Substitutions in a minibinder against a bacterial CRM domain-containing protein

The starting design is an 87-residue helical minibinder that lays its second and third helices against a bacterial CRM domain-containing protein. All structures and binding outcomes here are computer predictions, not measurements.

Target sequence: MKPAQRAYLRRLAHPLPVTVMIGKNGLTEGILAKIEQELNAHELIKVRFLDHKDMKQSLTETIVSETGADLVAIIGHTAILFRQHADPTQRKIQV

Starting design: SIEEAAARELGKLFKAADRLVNRYEAGEITAKQLYRKLDREFRKFKRKMNKILGGGPKELRRFTYRVIALILIYVFERAKAHAEAQQ

The two are predicted to dock like this:
């Protein structure tokens, strides 16, 4: 992902709500399924760490690896993820 | 070989993770200690795999992250099941 694309996506993400939260149970199959669902629906999502904040780098790397998403940024305890829809006719965000 | 060295490091990581979750289930360490120690093991594993893979195939770098992901999910699921059983 080019720096200009990352900057654009970060600005676009600013007003978006957090739709996935990682709590005390951590990264489970259910949470990964939710992240997958949110990426399919919205392409650009926010995942917030309510717990395991000292592991957020490892958890974010795992999420990126498992979903194939791009990491746009980590701001505080929120990871911003982007995965463009595979079908061009369903894409909501052009980069 | 690169593959043999990677397999050995995988074995070490899995054994370390399994010991940590066993200690947590036995009440020997807290959940916080479990995850802190596990993250330290992941950092060691990443460092060793980076040395083994130095300029190696992209598939082996992906393997490192895939292994961490599987162990993370395994540990979180076991810890969740243990906490629910304690209710």
């Amino acid at each position: 992902m080019k720096p200009a694309q990352r900057a654009y996506l970060r600005r676009l993400a600013h007003p978006l709500p957090v739709t996935v939260m990682i709590g005390k149970n951590g990264l489970t199959e259910g949470i990964l399924a939710k992240i997958e669902q949110e990426l399919n629906a919205h392409e650009l999502i926010k995942v917030r760490f309510l717990d395991h904040k000292d592991m957020k780098q490892s958890l974010t790397e795992t999420i990126v690896s498992e979903t194939g998403a791009d990491l746009v940024a980590i701001i505080g305890h929120t990871a911003i993820l982007f995965r463009q829809h595979a079908d061009p006719t369903q894409r909501k965000i052009q980069v | 070989s690169i593959e043999e060295a990677a397999a050995r490091e995988l074995g070490k990581l899995f054994k370390a993770a399994d010991r940590l979750v066993n200690r947590y289930e036995a009440g020997e360490i807290t959940a916080k200690q479990l995850y802190r120690k596990l993250d330290r093991e992941f950092r060691k594993f990443k460092r060793k795999m980076n040395k083994i893979l130095g300029g190696g195939p992209k598939e082996l770098r992906r393997f490192t992250y895939r292994v961490i992901a599987l162990i993370l999910i395994y540990v979180f699921e076991r810890a969740k099941a243990h906490a629910e059983a304690q209710q």

On binder helix 2, Tyr35, Asp39 and Phe42 gather around target Met55, while Lys46 pairs with target Glu61. Helix 3 runs along the same target helix, then brings binder Ile73, Phe76 and Lys80 to the region around the target's Asn25 to Thr28 loop. Each candidate makes substitutions in the running best, initially this design, and is compared with it.

Candidate 1 is p.Arg66Tyr, replacing a helix 3 arginine that forms a salt bridge with target Glu66. The prediction flags it as probably far looser than the running best. No reliable bound arrangement emerges. Tyrosine is neutral, so losing the charge pair is a plausible cause.

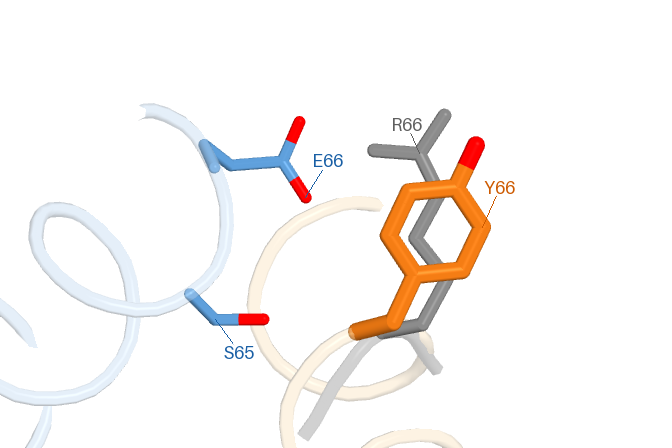
p.Arg66Tyr overlaid on the earlier pose, with the old side chain gray, the new one orange, and target Ser65 and Glu66 blue. Dashes in these pictures mark polar contacts in a single prediction; the text counts only contacts that most of the models share.

Candidate 2 is p.Ala69His/p.Phe76Val, on helix 3. Ala69 sits against target Thr62 and Glu66, and Phe76 against target Gly26, Leu27, His52 and Leu59. Predicted affinity turns out far lower, and the binder's placement is uncertain. Histidine may crowd a tight spot, or valine may leave the ring's space unfilled; their effects cannot be separated.

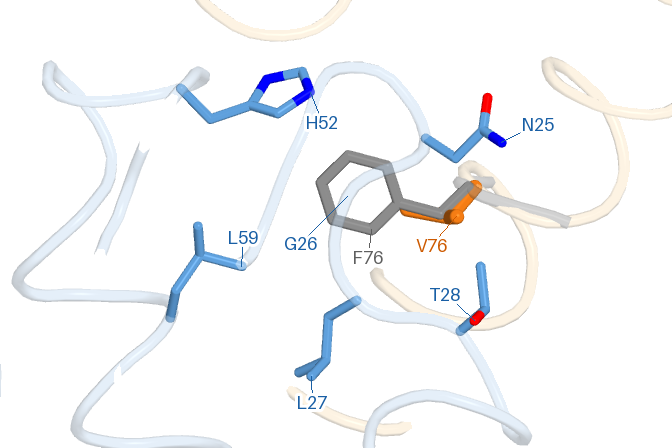
p.Phe76Val overlaid on the earlier pose, near target Gly26, Leu27, His52 and Leu59.

Candidate 3, p.Phe42Leu, changes a helix 2 ring resting on target Met55. The computed reading is probably a large gain in affinity, and it becomes the running best. Leucine only grazes Met55, and binder Tyr35 leaves that residue. However, binder Leu72 and Ile73 now reach target Leu27, and binder Tyr65 hydrogen-bonds to target Glu61. The smaller hydrophobic side chain may let helix 3 settle closer.

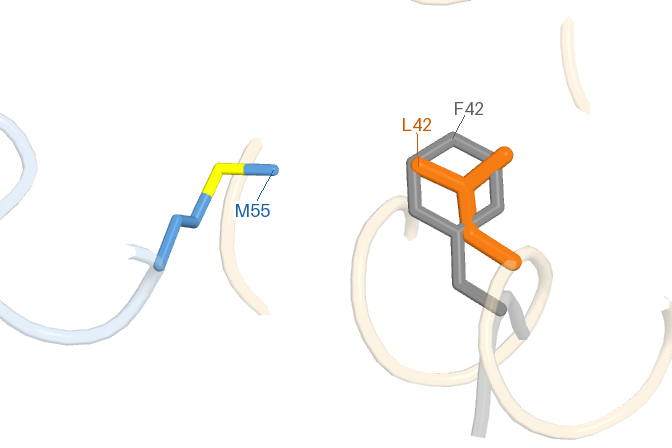
p.Phe42Leu beside target Met55.

Candidate 4, p.Ala17Val, alters a helix 1 position with no lasting target contact. The substitution is expected to raise affinity and is carried forward. Valine does not engage the target either, so the contacts leave the gain unexplained.

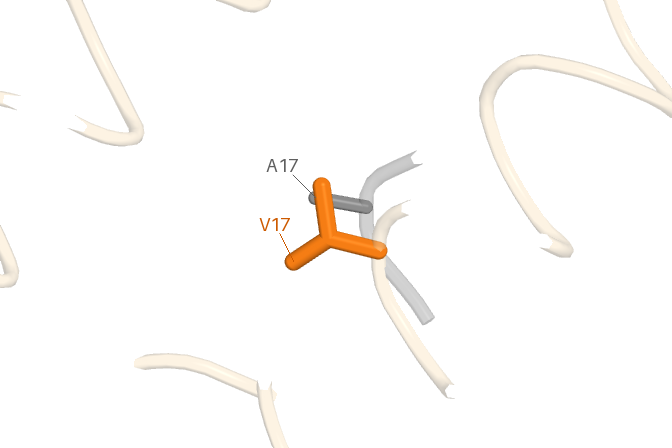
p.Ala17Val, with no target residue close enough to draw.

Candidate 5 is p.Lys80Asn, where the helix 3 lysine leans on target Asn25. It is flagged as probably indistinguishable in predicted binding, and Lys80 stays. Asparagine keeps the contact and hydrogen-bonds to the Asn25 backbone. Elsewhere gains and losses may cancel: binder Glu77 meets target Thr28, for example, while binder Phe76 leaves target Asn25.

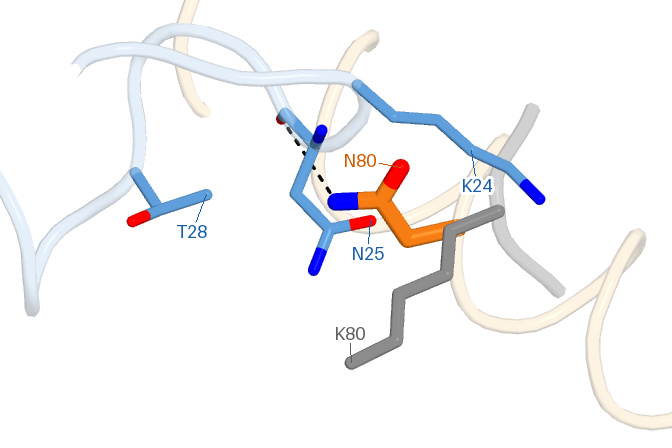
p.Lys80Asn beside target Lys24, Asn25 and Thr28.

Candidate 6, p.Lys46His, replaces the helix 2 lysine that forms a salt bridge with target Glu61. Modelled affinity turns out lower, so it is set aside. Histidine, shorter and mostly uncharged, finds no stable partner here, which suggests that nothing compensates for the lost bridge.

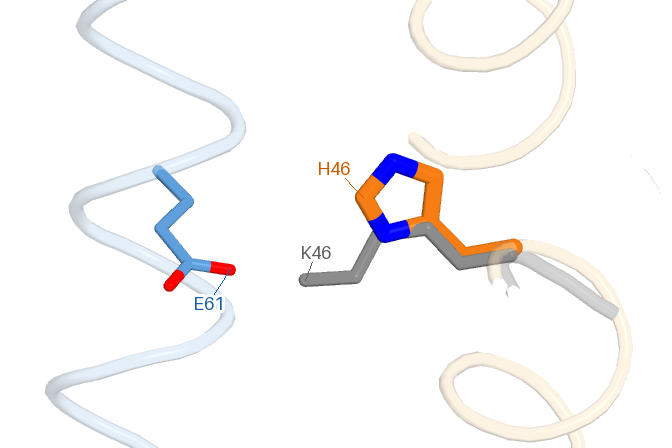
p.Lys46His beside target Glu61.

Candidate 7 is p.Arg36Asn, at a helix 2 position without a consistent target partner. The prediction reads as a probable loss in affinity, and Arg36 stays. Asparagine brushes target Asp54, and binder Lys32 gains a salt bridge to that aspartate. These contacts do not explain the loss, though removing positive charge near an acidic residue could contribute.

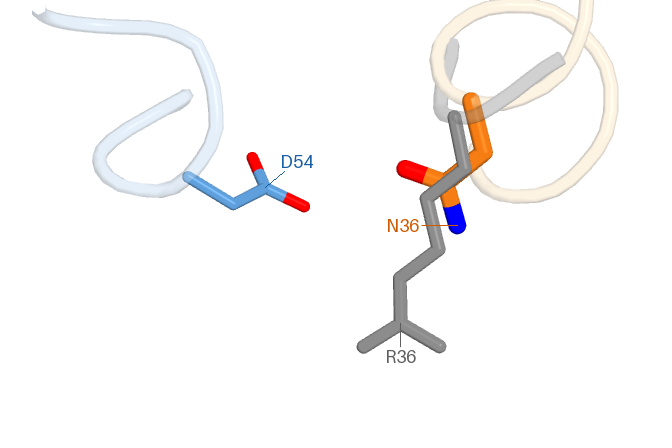
p.Arg36Asn beside target Asp54.

Candidate 8, p.Ile68Val, shortens a helix 3 side chain that just reaches target Thr62. It is expected to leave affinity about intact and is not adopted. Valine makes the same glancing contact, so the extra methyl group seems to matter little in this setting.

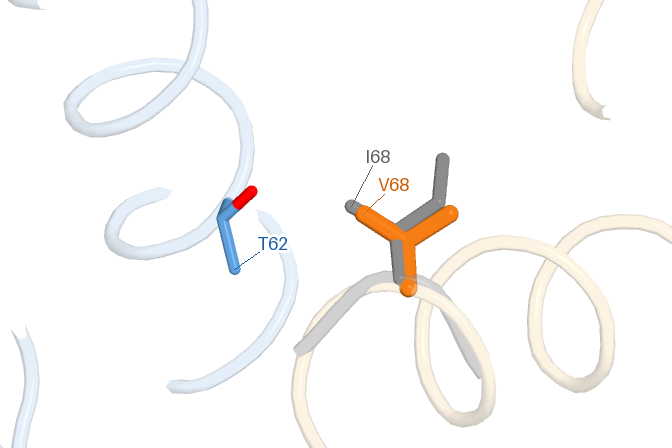
p.Ile68Val beside target Thr62.

Candidate 9 is p.Ile73Thr/p.Lys80Arg, on helix 3. Ile73 lies against target Leu27, Thr28 and Glu29, and Lys80 against target Asn25. The pair is flagged as probably far looser in the prediction and is dropped. Threonine retains only Thr28, arginine still meets Asn25, and binder Leu72 loses target Leu27. Thinner hydrophobic cover over the loop is a likely cause, although neither substitution is tested alone.

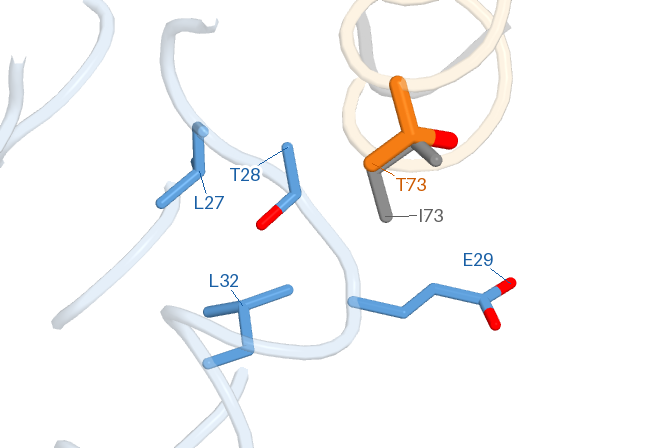
p.Ile73Thr beside target Leu27, Thr28, Glu29 and Leu32.

Candidate 10, p.Lys46Asn/p.Ile73Tyr, changes both the lysine paired with target Glu61 and the isoleucine covering target Leu27 to Glu29. Computed affinity turns out far lower, with no dependable picture of the complex. Asparagine cannot form the salt bridge and tyrosine may be too bulky for the loop; either or both could be responsible.

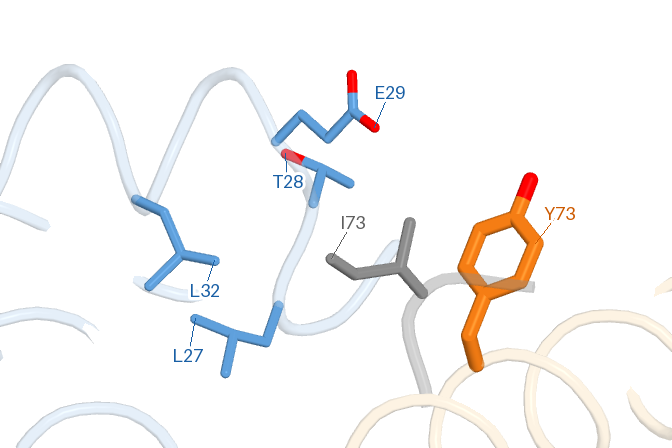
p.Ile73Tyr with target Leu27, Thr28, Glu29 and Leu32.

Candidate 11, p.Phe63Ala, removes a helix 3 ring that has no sustained contact with the target. The modelled reading is probably no real difference, and Phe63 stays. Alanine also remains clear of the target, consistent with a position that contributes little to the interface.

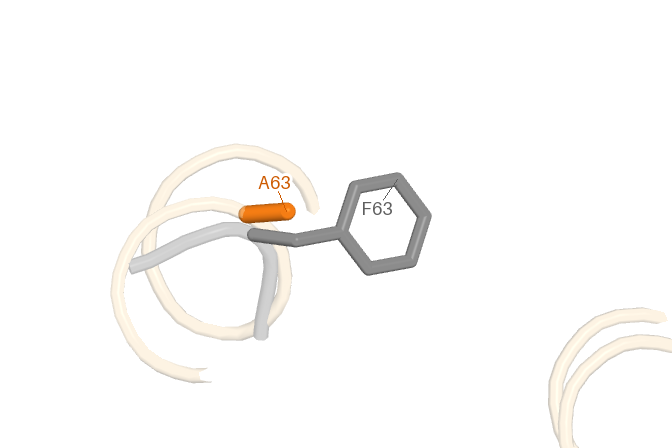
p.Phe63Ala, with no target residue within drawing range.

Candidate 12 combines p.Lys46His/p.Ile68Val, replacing the lysine that pairs with target Glu61 and the isoleucine that skims target Thr62. Together they are expected to raise affinity, and both enter the running best. Binder His46 now hydrogen-bonds to the backbone of target Ser58 and nestles against Ser58, Glu61 and Thr62, while binder Val68 presses on Thr62. Binder Tyr35 and Leu38 gain target Met55 and binder Leu42 gains target Ser58, although helix 3 gives up some contact with target Leu59, Glu61 and Glu66.

On the same background, histidine alone is predicted to be unfavorable and valine alone neutral, so the gain belongs to the combination. Both meet target Thr62, and the smaller valine may make room for histidine to seat against the target helix.

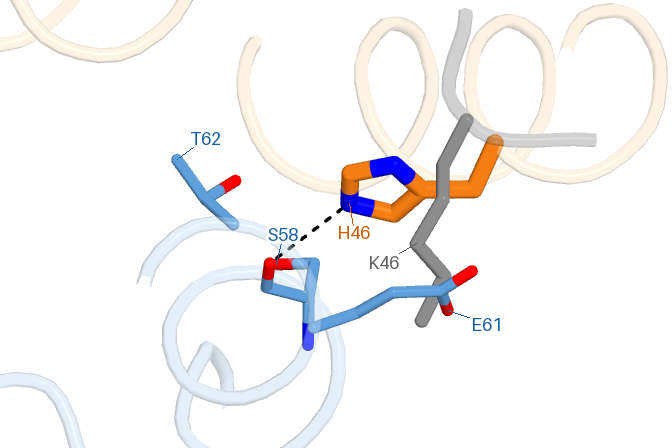
p.Lys46His near target Ser58, Glu61 and Thr62, with the old binder overlaid on the new pose.

Candidate 13 is p.Arg62His/p.Tyr65His, on helix 3. Arg62 hydrogen-bonds to the backbone of target Glu66 and Thr67 and rests on Thr67 and Gly68, near the target's similarly charged Arg83. Binder Tyr65 covers target Thr62, Ser65 and Glu66. The prediction flags the pair as probably looser, and it is not kept. Binder His62 has no lasting contact, His65 keeps only target Ser65, and binder Leu42 and His46 lose target Ser58. The shorter side chains may fail to span the end of the target helix, though their separate roles are unresolved.

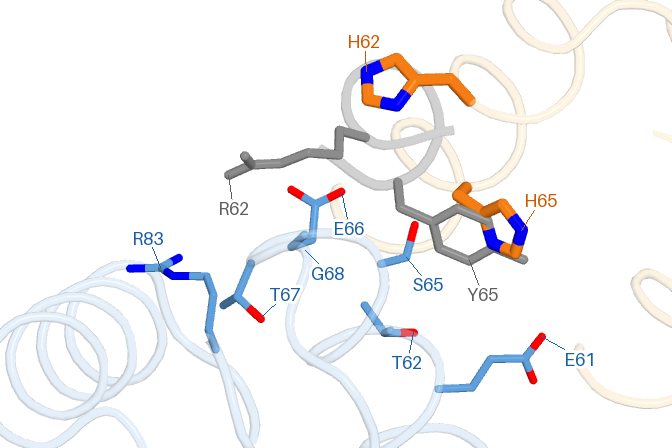
p.Arg62His/p.Tyr65His near target Thr62, Ser65, Glu66, Thr67, Gly68 and Arg83.

Candidate 14, p.Arg62Phe/p.Leu72Ser, replaces that same backbone-binding arginine and a helix 3 leucine touching target Leu27 and Thr62. Predicted affinity turns out far lower, and the binder cannot be placed reliably. Phenylalanine cannot donate arginine's hydrogen bonds, and serine offers little hydrophobic surface, so both may contribute.

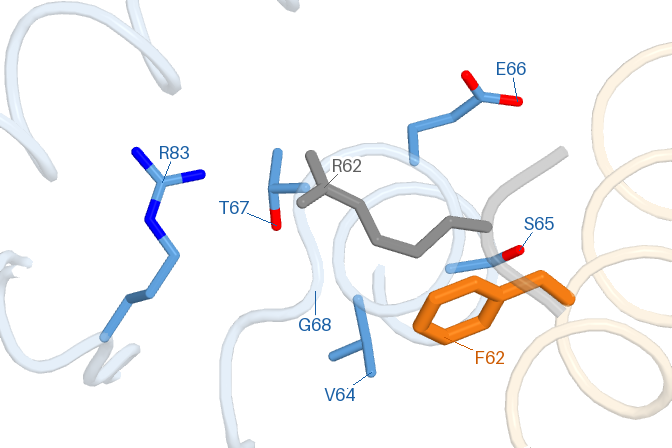
p.Arg62Phe with target Ser65, Glu66, Thr67, Gly68 and Arg83.

Candidate 15, p.Val17Ala, restores the starting residue on helix 1, where valine has no regular target contact. The computed reading is probably no real difference, so Val17 stays. Alanine likewise finds no partner. Valine's earlier advantage does not show on this background, and the contacts do not say why.

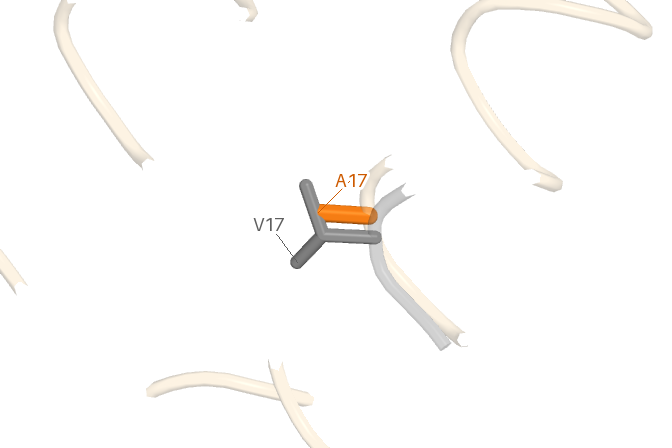
p.Val17Ala, with no target residue near enough to show.

Candidate 16, p.Ile73Ala, trims the helix 3 isoleucine now lying on target Thr28 and Glu29. It is expected to lower affinity, and Ile73 stays. Alanine makes only faint contact with target Leu27, which binder Leu72 no longer reaches. Isoleucine's branched hydrophobic bulk probably helps hold this stretch against the loop.

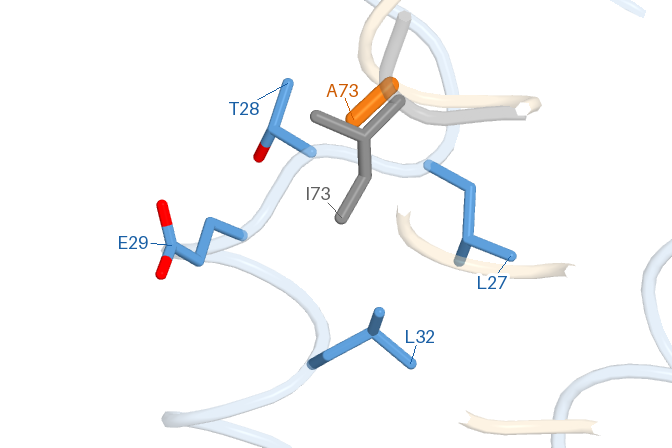
p.Ile73Ala beside target Leu27, Thr28, Glu29 and Leu32.

Candidate 17, p.Phe76Tyr, adds a hydroxyl to the helix 3 ring surrounded by target Asn25, Gly26, Leu27, His52 and Leu59. It is flagged as probably far looser in predicted binding, with no trustworthy bound arrangement. The site may lack either room or a hydrogen-bond partner for the hydroxyl.

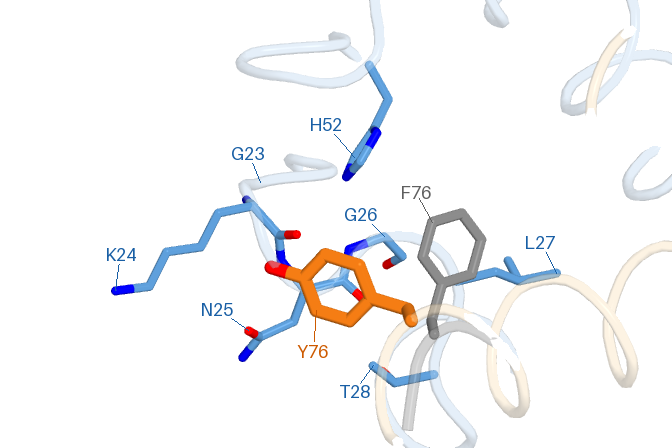
p.Phe76Tyr overlaid on the earlier pose, near target Asn25, Gly26, Leu27 and His52.

The best design overall is candidate 12, which carries p.Ala17Val/p.Phe42Leu/p.Lys46His/p.Ile68Val. Its interface is confidently modelled, and its predicted binding is far better than that of the starting design.

Final design: SIEEAAARELGKLFKAVDRLVNRYEAGEITAKQLYRKLDRELRKFHRKMNKILGGGPKELRRFTYRVVALILIYVFERAKAHAEAQQ

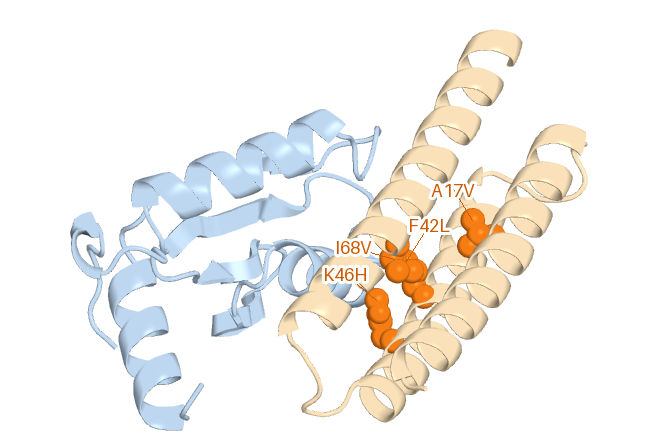
The final complex, with the target pale blue, the binder pale orange and side chains that differ from the start as orange spheres.

For this target, the predictions favor a closely fitted hydrophobic patch on helix 3: binder Leu72 between target Leu27 and Thr62, Ile73 against target Thr28 and Glu29, and an unsubstituted Phe76 ring between the target loop, His52 and Leu59. Toward the end of the target helix, they favor binder Arg66 for its charge pair with target Glu66, along with Arg62 for backbone hydrogen bonds and Tyr65 for broad packing. The evidence for binder positions 62, 65 and 72 comes only from paired substitutions.

On helix 2, binder Tyr35, Leu38 and Asp39 surround target Met55, though none is varied. The predictions prefer leucine to phenylalanine at binder position 42 and arginine to asparagine at 36. They favor His46 when Val68 accompanies it, and Lys46 otherwise. They disfavor tyrosine at binder positions 66 or 76, alanine at 73, and the tested pairs that make the hydrophobic patch smaller, bulkier or more polar.